# Reshaping a nanobody against a Colletotrichum secreted protein

The binder covers a largely helical surface where aromatic side chains lie among charged and polar ones. This surface belongs to a secreted protein of the Colletotrichum orbiculare species complex, and the sequence shown may be just one domain of it.

Target: MRITTALSALSIVSGAFAGCFTSGEESHPTEANIYFHIWRGCQSWFRPDYKPFESRSICLFDRTGQRWDLVVTHEENQDNALVDRHCYYGLAEQAQCKFGGERRVGPFTFRADPQSGDCPEDVPGVQVVDASGEALAEFDEDVVTASSTEEAT

Starting nanobody: QVQLQESGGGLVQAGGSLRLSCAASGRTLRPLDVGWFRQAPGKEREFVAAILFFDDETKYVDSVKGRFTISRDNSKNTVYLEMNSLKPEDTAVYYCGAPGPGAYDIEKPSDDDYWGQGTQVTVSS

Modelled complex:
Amino acid sequence: MRITTALSALSIVSGAFAGCFTSGEESHPTEANIYFHIWRGCQSWFRPDYKPFESRSICLFDRTGQRWDLVVTHEENQDNALVDRHCYYGLAEQAQCKFGGERRVGPFTFRADPQSGDCPEDVPGVQVVDASGEALAEFDEDVVTASSTEEAT
Amino acid sequence: QVQLQESGGGLVQAGGSLRLSCAASGRTLRPLDVGWFRQAPGKEREFVAAILFFDDETKYVDSVKGRFTISRDNSKNTVYLEMNSLKPEDTAVYYCGAPGPGAYDIEKPSDDDYWGQGTQVTVSS
């Protein structure tokens, strides 16, 4: 939506559903397993402590030319901590939307947005992640041993 | 907009077996943690079993360990609960559920999570 009222442009859908965008770059099959990388981000870059209004992003790209912008924004004027499953459930819901989505859940807004083009370089608050050729085997193969060792840091 | 539908409940004698199914429509279950819960008359809904999205790790309440098995078939967008060695105390309405975006843990359900309508399991002695 190109409406100029940016603050009112938040697509908040109450209830059990994502705030899906209605247009834009379409999600499609890629080498990247978006959900694996959301979970990884929710174990690290996106956590734990947010200052007021702090935003953190992952720009995830692969060799098919699609990228994903994953964004967590803290919306409150006090410090908050983000729980790993809350992070995952918030972002993963948006990633299931055909054009991505954005939804506020409690003190955090979660956005997952498929895009074309290159990830930015050297932008504060943005982690760039190369997902080429990595995640499909682990996600699609149901590799129990590899997945069950996620706890080991 | 995920819609969950349980099936496979019924009346069974103690020691018997049932397989419950939780079929989803609207969205795929693959990226979600999915759980089974049950509610006996006059009791709170309790956690039974879960299968986690990342690695298909499974969790069970102690009273069903070794008797119940949760599994998933992503090609059918369905999660199963195989229930063996059923006891009268397993009698309940069984629900499948998936965490909504505000959830913190699969074992701690809330009304804002995604729920099926439930299927009755009755175990007679």
């Amino acid at each position: 939506m190109r409406i100029t009222t940016a603050l009112s442009a938040l697509s908040i859908v109450s209830g059990a559903f994502a705030g899906c965008f209605t247009s834009g770059e379409e999600s499609h099959p890629t080498e990247a397993n978006i959900y694996f990388h959301i979970w990884r981000g929710c174990q690290s870059w996106f956590r734990p402590d947010y200052k007021p209004f702090e935003s953190r992003s992952i720009c995830l790209f692969d060799r098919t030319g699609q990228r994903w912008d994953l964004v967590v924004t803290h919306e409150e004027n006090q410090d908050n901590a983000l729980v790993d499953r809350h992070c995952y459930y918030g972002l993963a819901e948006q990633a299931q939307c055909k054009f991505g989505g954005e939804r506020r859940v409690g003190p955090f807004t979660f956005r997952a947005d498929p895009q074309s083009g290159d990830c930015p370089e050297d932008v504060p608050g943005v982690q760039v992640v190369d997902a080429s050729g990595e995640a499909l085997a682990e996600f699609d193969e149901d590799v129990v041993t590899a997945s069950s060792t996620e706890e080991a840091t | 907009q995920v819609q969950l539908q349980e099936s496979g409940g019924g009346l069974v004698q103690a020691g018997g077996s049932l397989r419950l199914s939780c079929a989803a429509s609207g969205r795929t279950l693959r990226p979600l943690d999915v759980g089974w819960f049950r509610q006996a008359p006059g009791k709170e809904r309790e956690f039974v079993a879960a299968i986690l999205f990342f690695d298909d790790e499974t969790k069970y309440v102690d009273s069903v360990k070794g008797r119940f098995t949760i599994s998933r078939d992503n090609s059918k967008n369905t999660v199963y609960l195989e229930m063996n060695s059923l006891k009268p105390e397993d009698t309940a309405v069984y629900y499948c559920g998936a965490p909504g975006p505000g959830a913190y843990d699969i074992e701690k359900p809330s009304d804002d999570d995604y729920w099926g309508q439930g299927t009755q399991v009755t175990v007679s002695s």

All structures, and all gains or losses in binding, are computed rather than measured. Numbering runs sequentially along each chain, not by an antibody scheme. Every replacement is in the binder, and each variant is made from, and compared with, the best design so far.

## 1. Positions 54 and 102

F54 in CDR2 rests against target F36 and W39, while G102 in CDR3 grazes target H86 and V105. Do F to Y at position 54 and G to S at position 102 sacrifice binding strength?

Result: No, predicted strength improves, and both are carried forward. Y54 keeps the same aromatic partners, and S102 only brushes target V105. The pose shifts, giving binder D112 a salt bridge to target R103, although binder T28 and P31 lose contacts with target Q96, and binder F53 with target Y35. Neither replacement can take the credit alone.

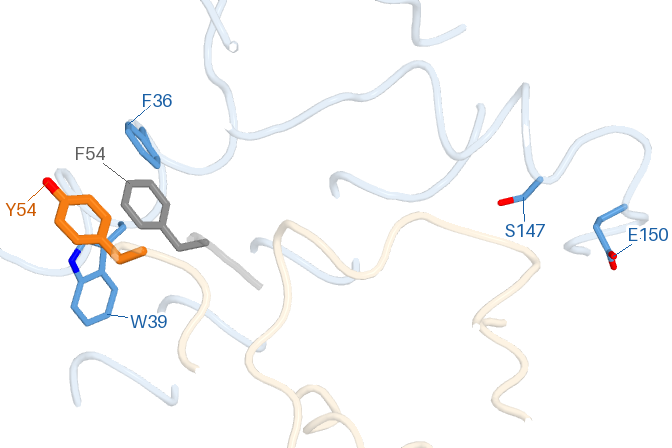
F to Y at position 54 near target F36 and W39, with the old side chain gray, the new one orange and target residues blue. Dashes in these pictures mark polar contacts in a single prediction; the text counts only contacts that most of the models share.

## 2. Positions 54 and 99

Y54 lies against target F36 and W39, and P99 in CDR3 against target Y89. Would Y to S at position 54 and P to L at position 99 strengthen the grip?

Result: No, the predicted grip is far weaker, and no reliable pose emerges. Losing either the aromatic ring or proline's backbone restraint could be responsible.

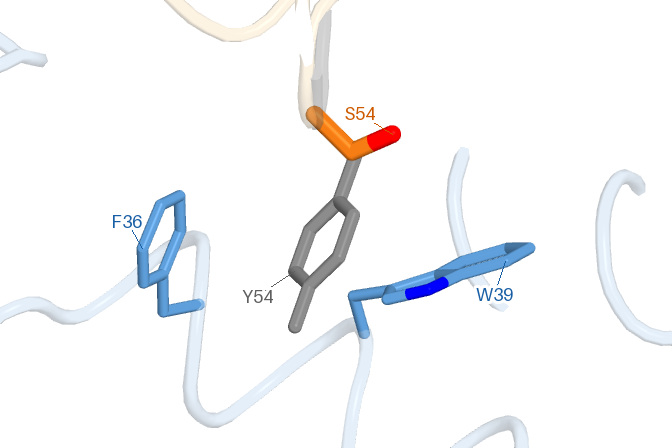
Y to S at position 54, laid onto the earlier pose, with target F36 and W39.

## 3. Positions 101 and 103

In CDR3, P101 nestles against target E93, R103 and V105, and A103 meets target Y89. Do P to L at position 101 and A to S at position 103 weaken or strengthen the grip?

Result: They weaken it greatly in the prediction, leaving the binder's placement uncertain. This stretch may need compact, nonpolar side chains.

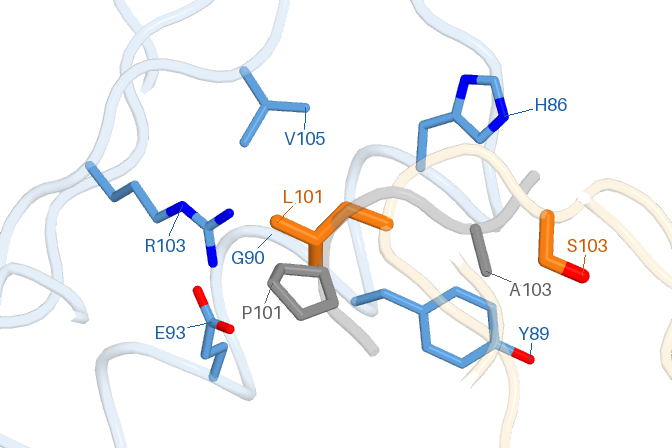
P to L at position 101 and A to S at position 103, with target H86, Y89, E93, R103 and V105.

## 4. Positions 100 and 114

In CDR3, G100 skims target Y89 and Y114 skims target E93. True or false: G to A at position 100 and Y to A at position 114 would cost some binding.

Result: True, much predicted binding is lost, with no dependable pose. Such light contacts do not explain the loss; either residue might help shape the loop.

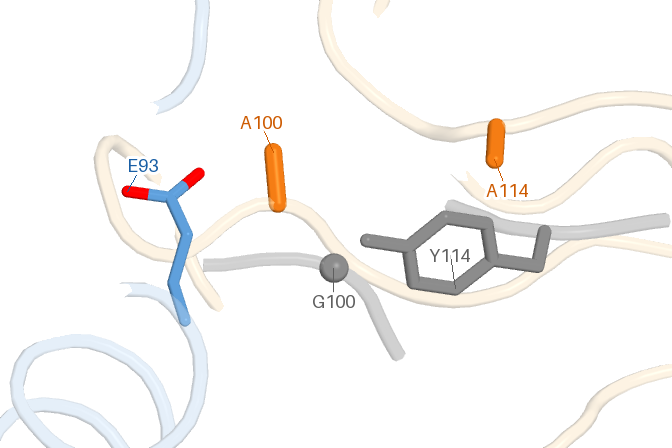
G to A at position 100 and Y to A at position 114, with target E93.

## 5. Positions 99 and 102

P99 leans on target Y89, and S102 just reaches target V105. P to I at position 99 and S to A at position 102: keep or toss?

Result: Toss; predicted binding worsens sharply, and the pose is unresolved. Both variants lacking P99 fare badly, hinting that its ring matters, but each carries a second replacement.

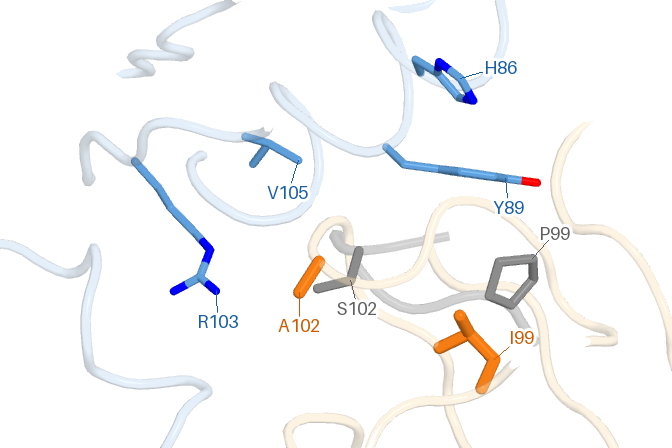
P to I at position 99 and S to A at position 102, with target H86, Y89, R103 and V105.

## 6. Position 28

T28 in CDR1 sits against target V143 and V144. What verdict does T to P at position 28 earn?

Result: Favourable; predicted binding goes up, and P28 is carried forward. It makes no steady target contact itself. In the shifted pose, however, binder F53 gains contact with target Y35 and F36, and binder A103 forms a backbone hydrogen bond with target H86. Proline may help indirectly by stiffening CDR1.

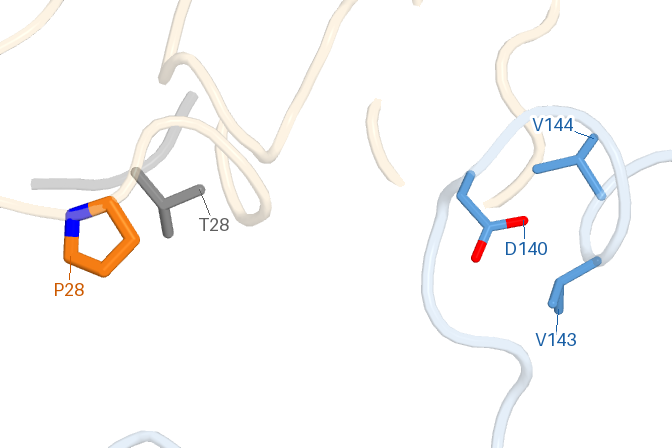
T to P at position 28, with target D140, V143 and V144.

## 7. Position 53

F53 in CDR2 sits among target Y35, F36, W39 and Y88. Does F to W at position 53 sacrifice binding strength?

Result: Yes, a great deal of predicted strength is sacrificed. The binder adopts a different pose, with W53 against target H86 and Y89. The larger ring probably fits the original aromatic cluster poorly.

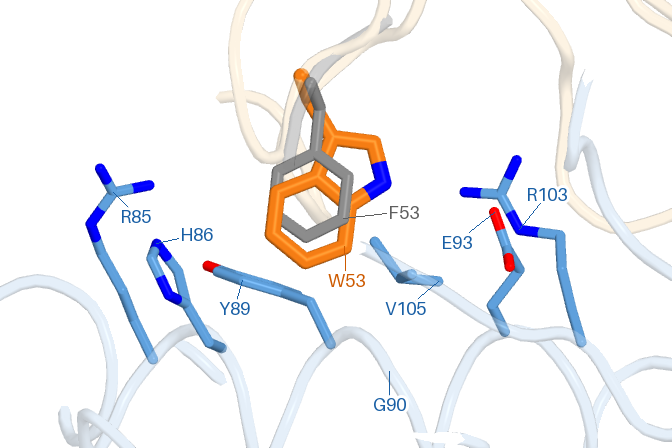
F to W at position 53, the old binder laid onto the new pose, with target R85, H86 and Y89.

## 8. Positions 32 and 102

L32 in CDR1 grazes target Q96, while S102 lightly meets target H86 and V105. Would L to Y at position 32 and S to Q at position 102 strengthen the grip?

Result: No, the modelled grip weakens greatly. Y32 reaches target Y89 and Q102 presses on target V105, but the pose shifts. Binder F53 loses target Y35 and F36, and binder D33 trades packing against target Y89 for a backbone hydrogen bond. The added bulk may pull the binder from a better seat.

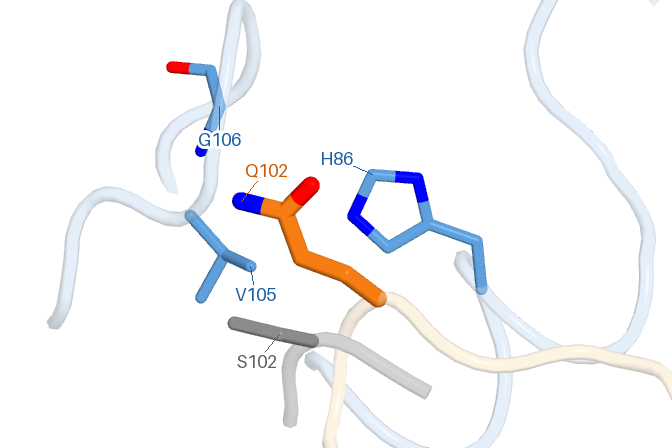
S to Q at position 102, with target H86, V105 and G106.

## 9. Position 104

Y104 in CDR3 covers target V83 and H86. Does Y to R at position 104 weaken or strengthen the grip?

Result: It weakens the predicted grip severely, and no convincing pose is found. Arginine removes the ring and brings positive charge near target R85, both plausible penalties.

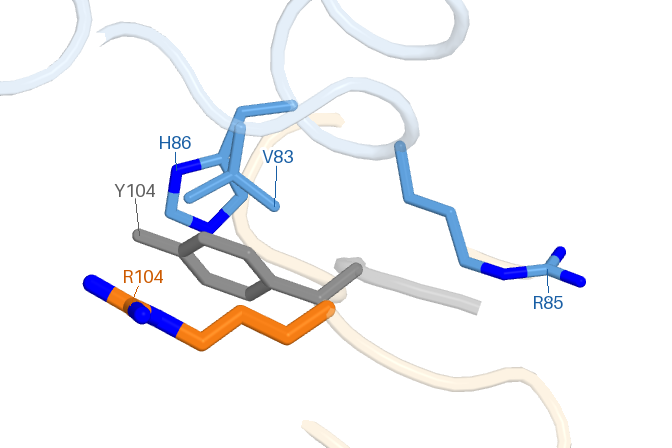
Y to R at position 104, with target V83, R85 and H86.

## 10. Positions 30 and 114

R30 in CDR1 forms a salt bridge with target E138 and touches target F139, while Y114 hydrogen-bonds to target E93. True or false: R to Y at position 30 and Y to L at position 114 would cost some binding.

Result: True, predicted binding falls steeply, with no trustworthy pose. Tyrosine cannot form that salt bridge, nor leucine that hydrogen bond, so either could be to blame.

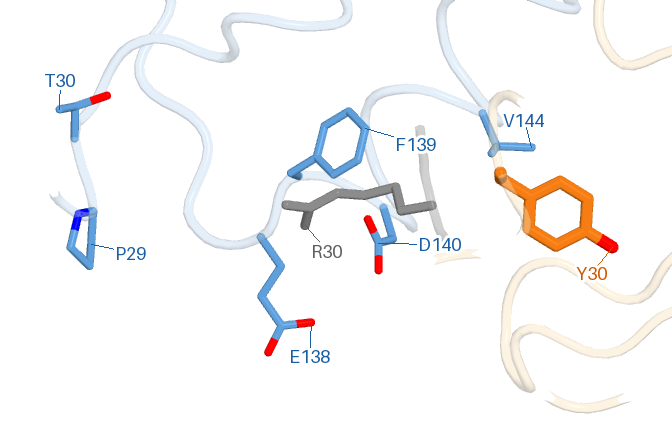
R to Y at position 30, with target E138, F139 and D140.

## 11. Positions 33 and 114

D33 in CDR1 forms a salt bridge with target R85, and both hydrogen-bonds to and rests against target Y89. Y114 hydrogen-bonds to target E93. D to I at position 33 and Y to N at position 114: keep or toss?

Result: Toss; computed binding is far worse, and the placement is unclear. Isoleucine cannot make aspartate's polar links, and asparagine may be too short to stand in for tyrosine. Their effects cannot be separated.

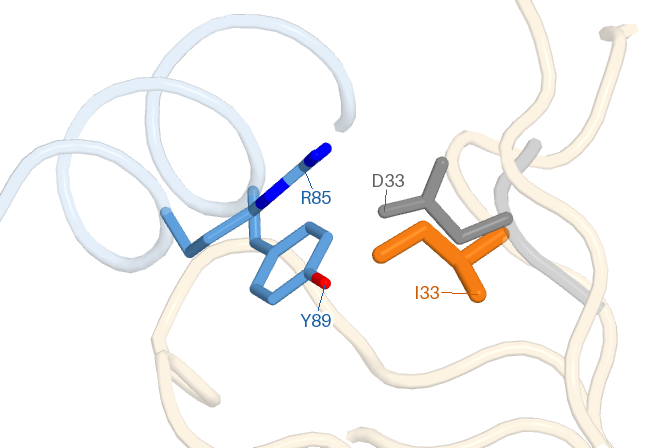
D to I at position 33, laid onto the earlier pose, with target R85 and Y89.

## 12. Position 101

P101 contacts target E93, R103 and V105, and now makes a backbone hydrogen bond with target H86. What is the verdict on P to F at position 101?

Result: Unfavourable; predicted binding goes far down. F101 lies against target Y89 and E93 in a shifted pose. Binder L32 and D33 gain contacts with target Y89, but binder F53 loses target Y35 and F36, and binder A103 loses its bond to target H86. As with leucine earlier, a larger residue seems a poor substitute for this proline.

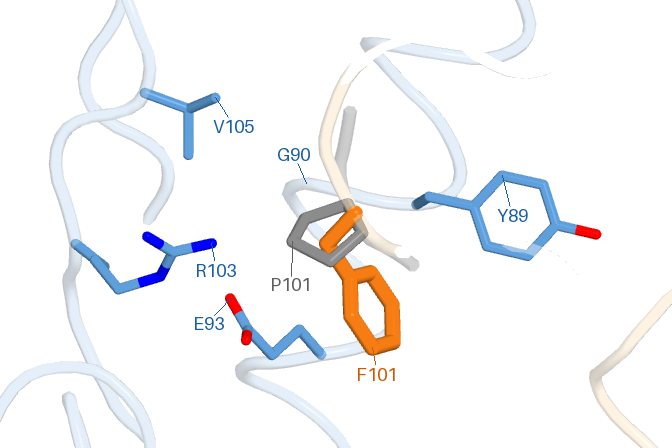
P to F at position 101, with target Y89, E93, R103 and V105.

## 13. Positions 53 and 103

F53 contacts target Y35, F36, W39 and Y88. A103 touches target Y89 and makes a backbone hydrogen bond with target H86. Do F to Y at position 53 and A to H at position 103 sacrifice binding strength?

Result: Yes, predicted strength drops heavily, without a credible pose. Either the hydroxyl or the histidine ring may crowd a snug site.

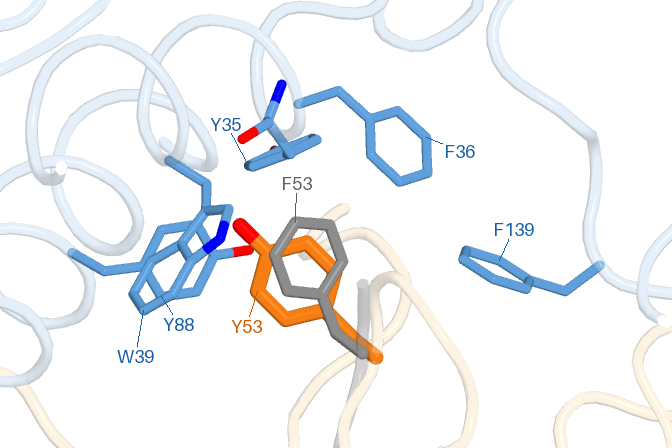
F to Y at position 53, laid onto the earlier pose, with target Y35, F36, W39 and Y88.

## 14. Position 53

F53 is still surrounded by target Y35, F36, W39 and Y88. Would F to N at position 53 strengthen the grip?

Result: No, the expected grip is much weaker, and the binder finds no settled position. Together with the tryptophan variant, this suggests that the cluster needs both phenylalanine's size and its nonpolar character.

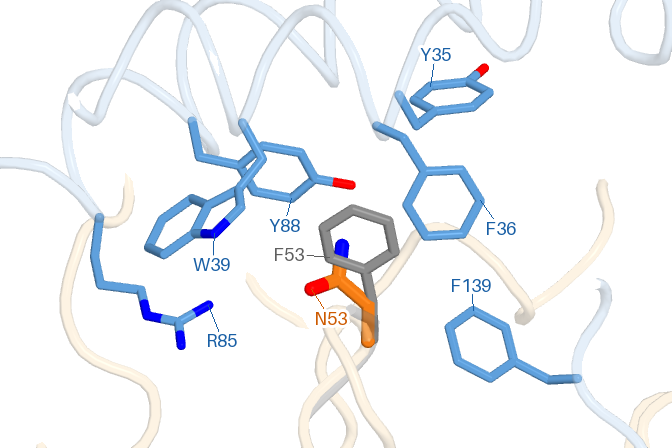
F to N at position 53, laid onto the earlier pose, with target Y35, F36, W39 and Y88.

## 15. Position 32

L32 makes only glancing contact with target Q96. Does L to R at position 32 weaken or strengthen the grip?

Result: It strengthens the predicted grip, and R32 is kept. It forms a salt bridge with target E93 and a hydrogen bond with target Q96, and the pose shifts so that binder Y114 also rests against target E93. A long, positive side chain probably suits this polar spot better than leucine or tyrosine.

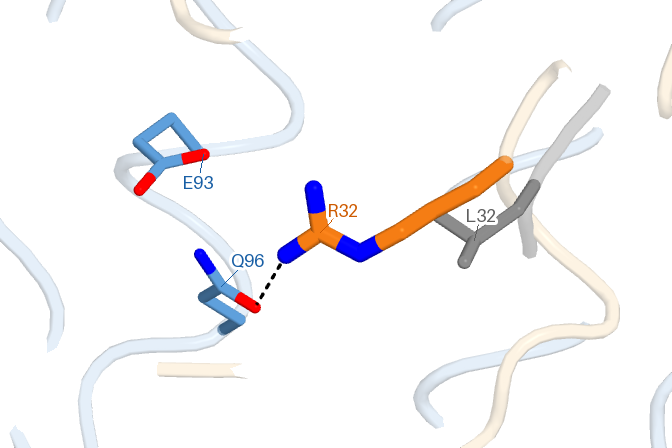
L to R at position 32, with target E93 and Q96.

## The overall best design

Variant 15 is the overall best, carrying P28, R32, Y54 and S102. It is predicted to bind far better than the starting nanobody, though confidence in its modelled interface is only moderate.

Final sequence: QVQLQESGGGLVQAGGSLRLSCAASGRPLRPRDVGWFRQAPGKEREFVAAILFYDDETKYVDSVKGRFTISRDNSKNTVYLEMNSLKPEDTAVYYCGAPGPSAYDIEKPSDDDYWGQGTQVTVSS

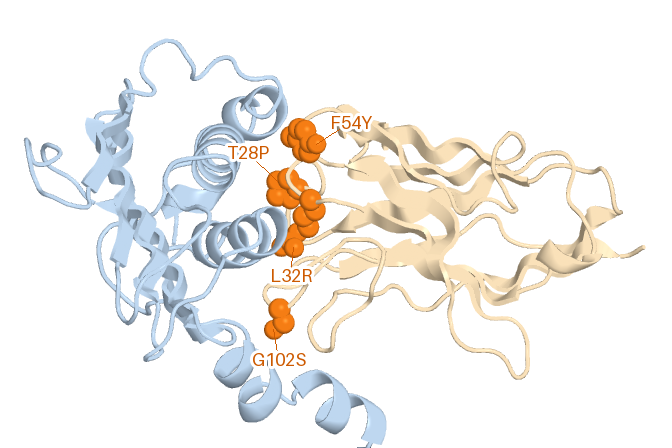
The final complex, with the target pale blue, the binder pale orange and side chains that differ from the start as orange spheres.

## What this target wants

The predictions favor aromatic rings against the target's rings and nonpolar patches: binder F53 against target W39, Y88 and F139, binder Y54 against target W39, and binder Y104 over target V83 and H86. They also favor complementary charges, pairing binder R32 with target E93, binder D33 with target R85, and binder D112 with target R103. Binder R30 hydrogen-bonds to the backbone of target E138, and binder Y114 to target E93.

Compact residues appear to suit binder positions 99 to 103, especially P101, while proline at position 28 seems to help indirectly. The clearest replacements to avoid are tryptophan or asparagine at 53, phenylalanine at 101 and arginine at 104. Evidence for keeping binder R30, D33, Y54, P99, G100, S102, A103 and Y114 is less direct, because these positions change only alongside another.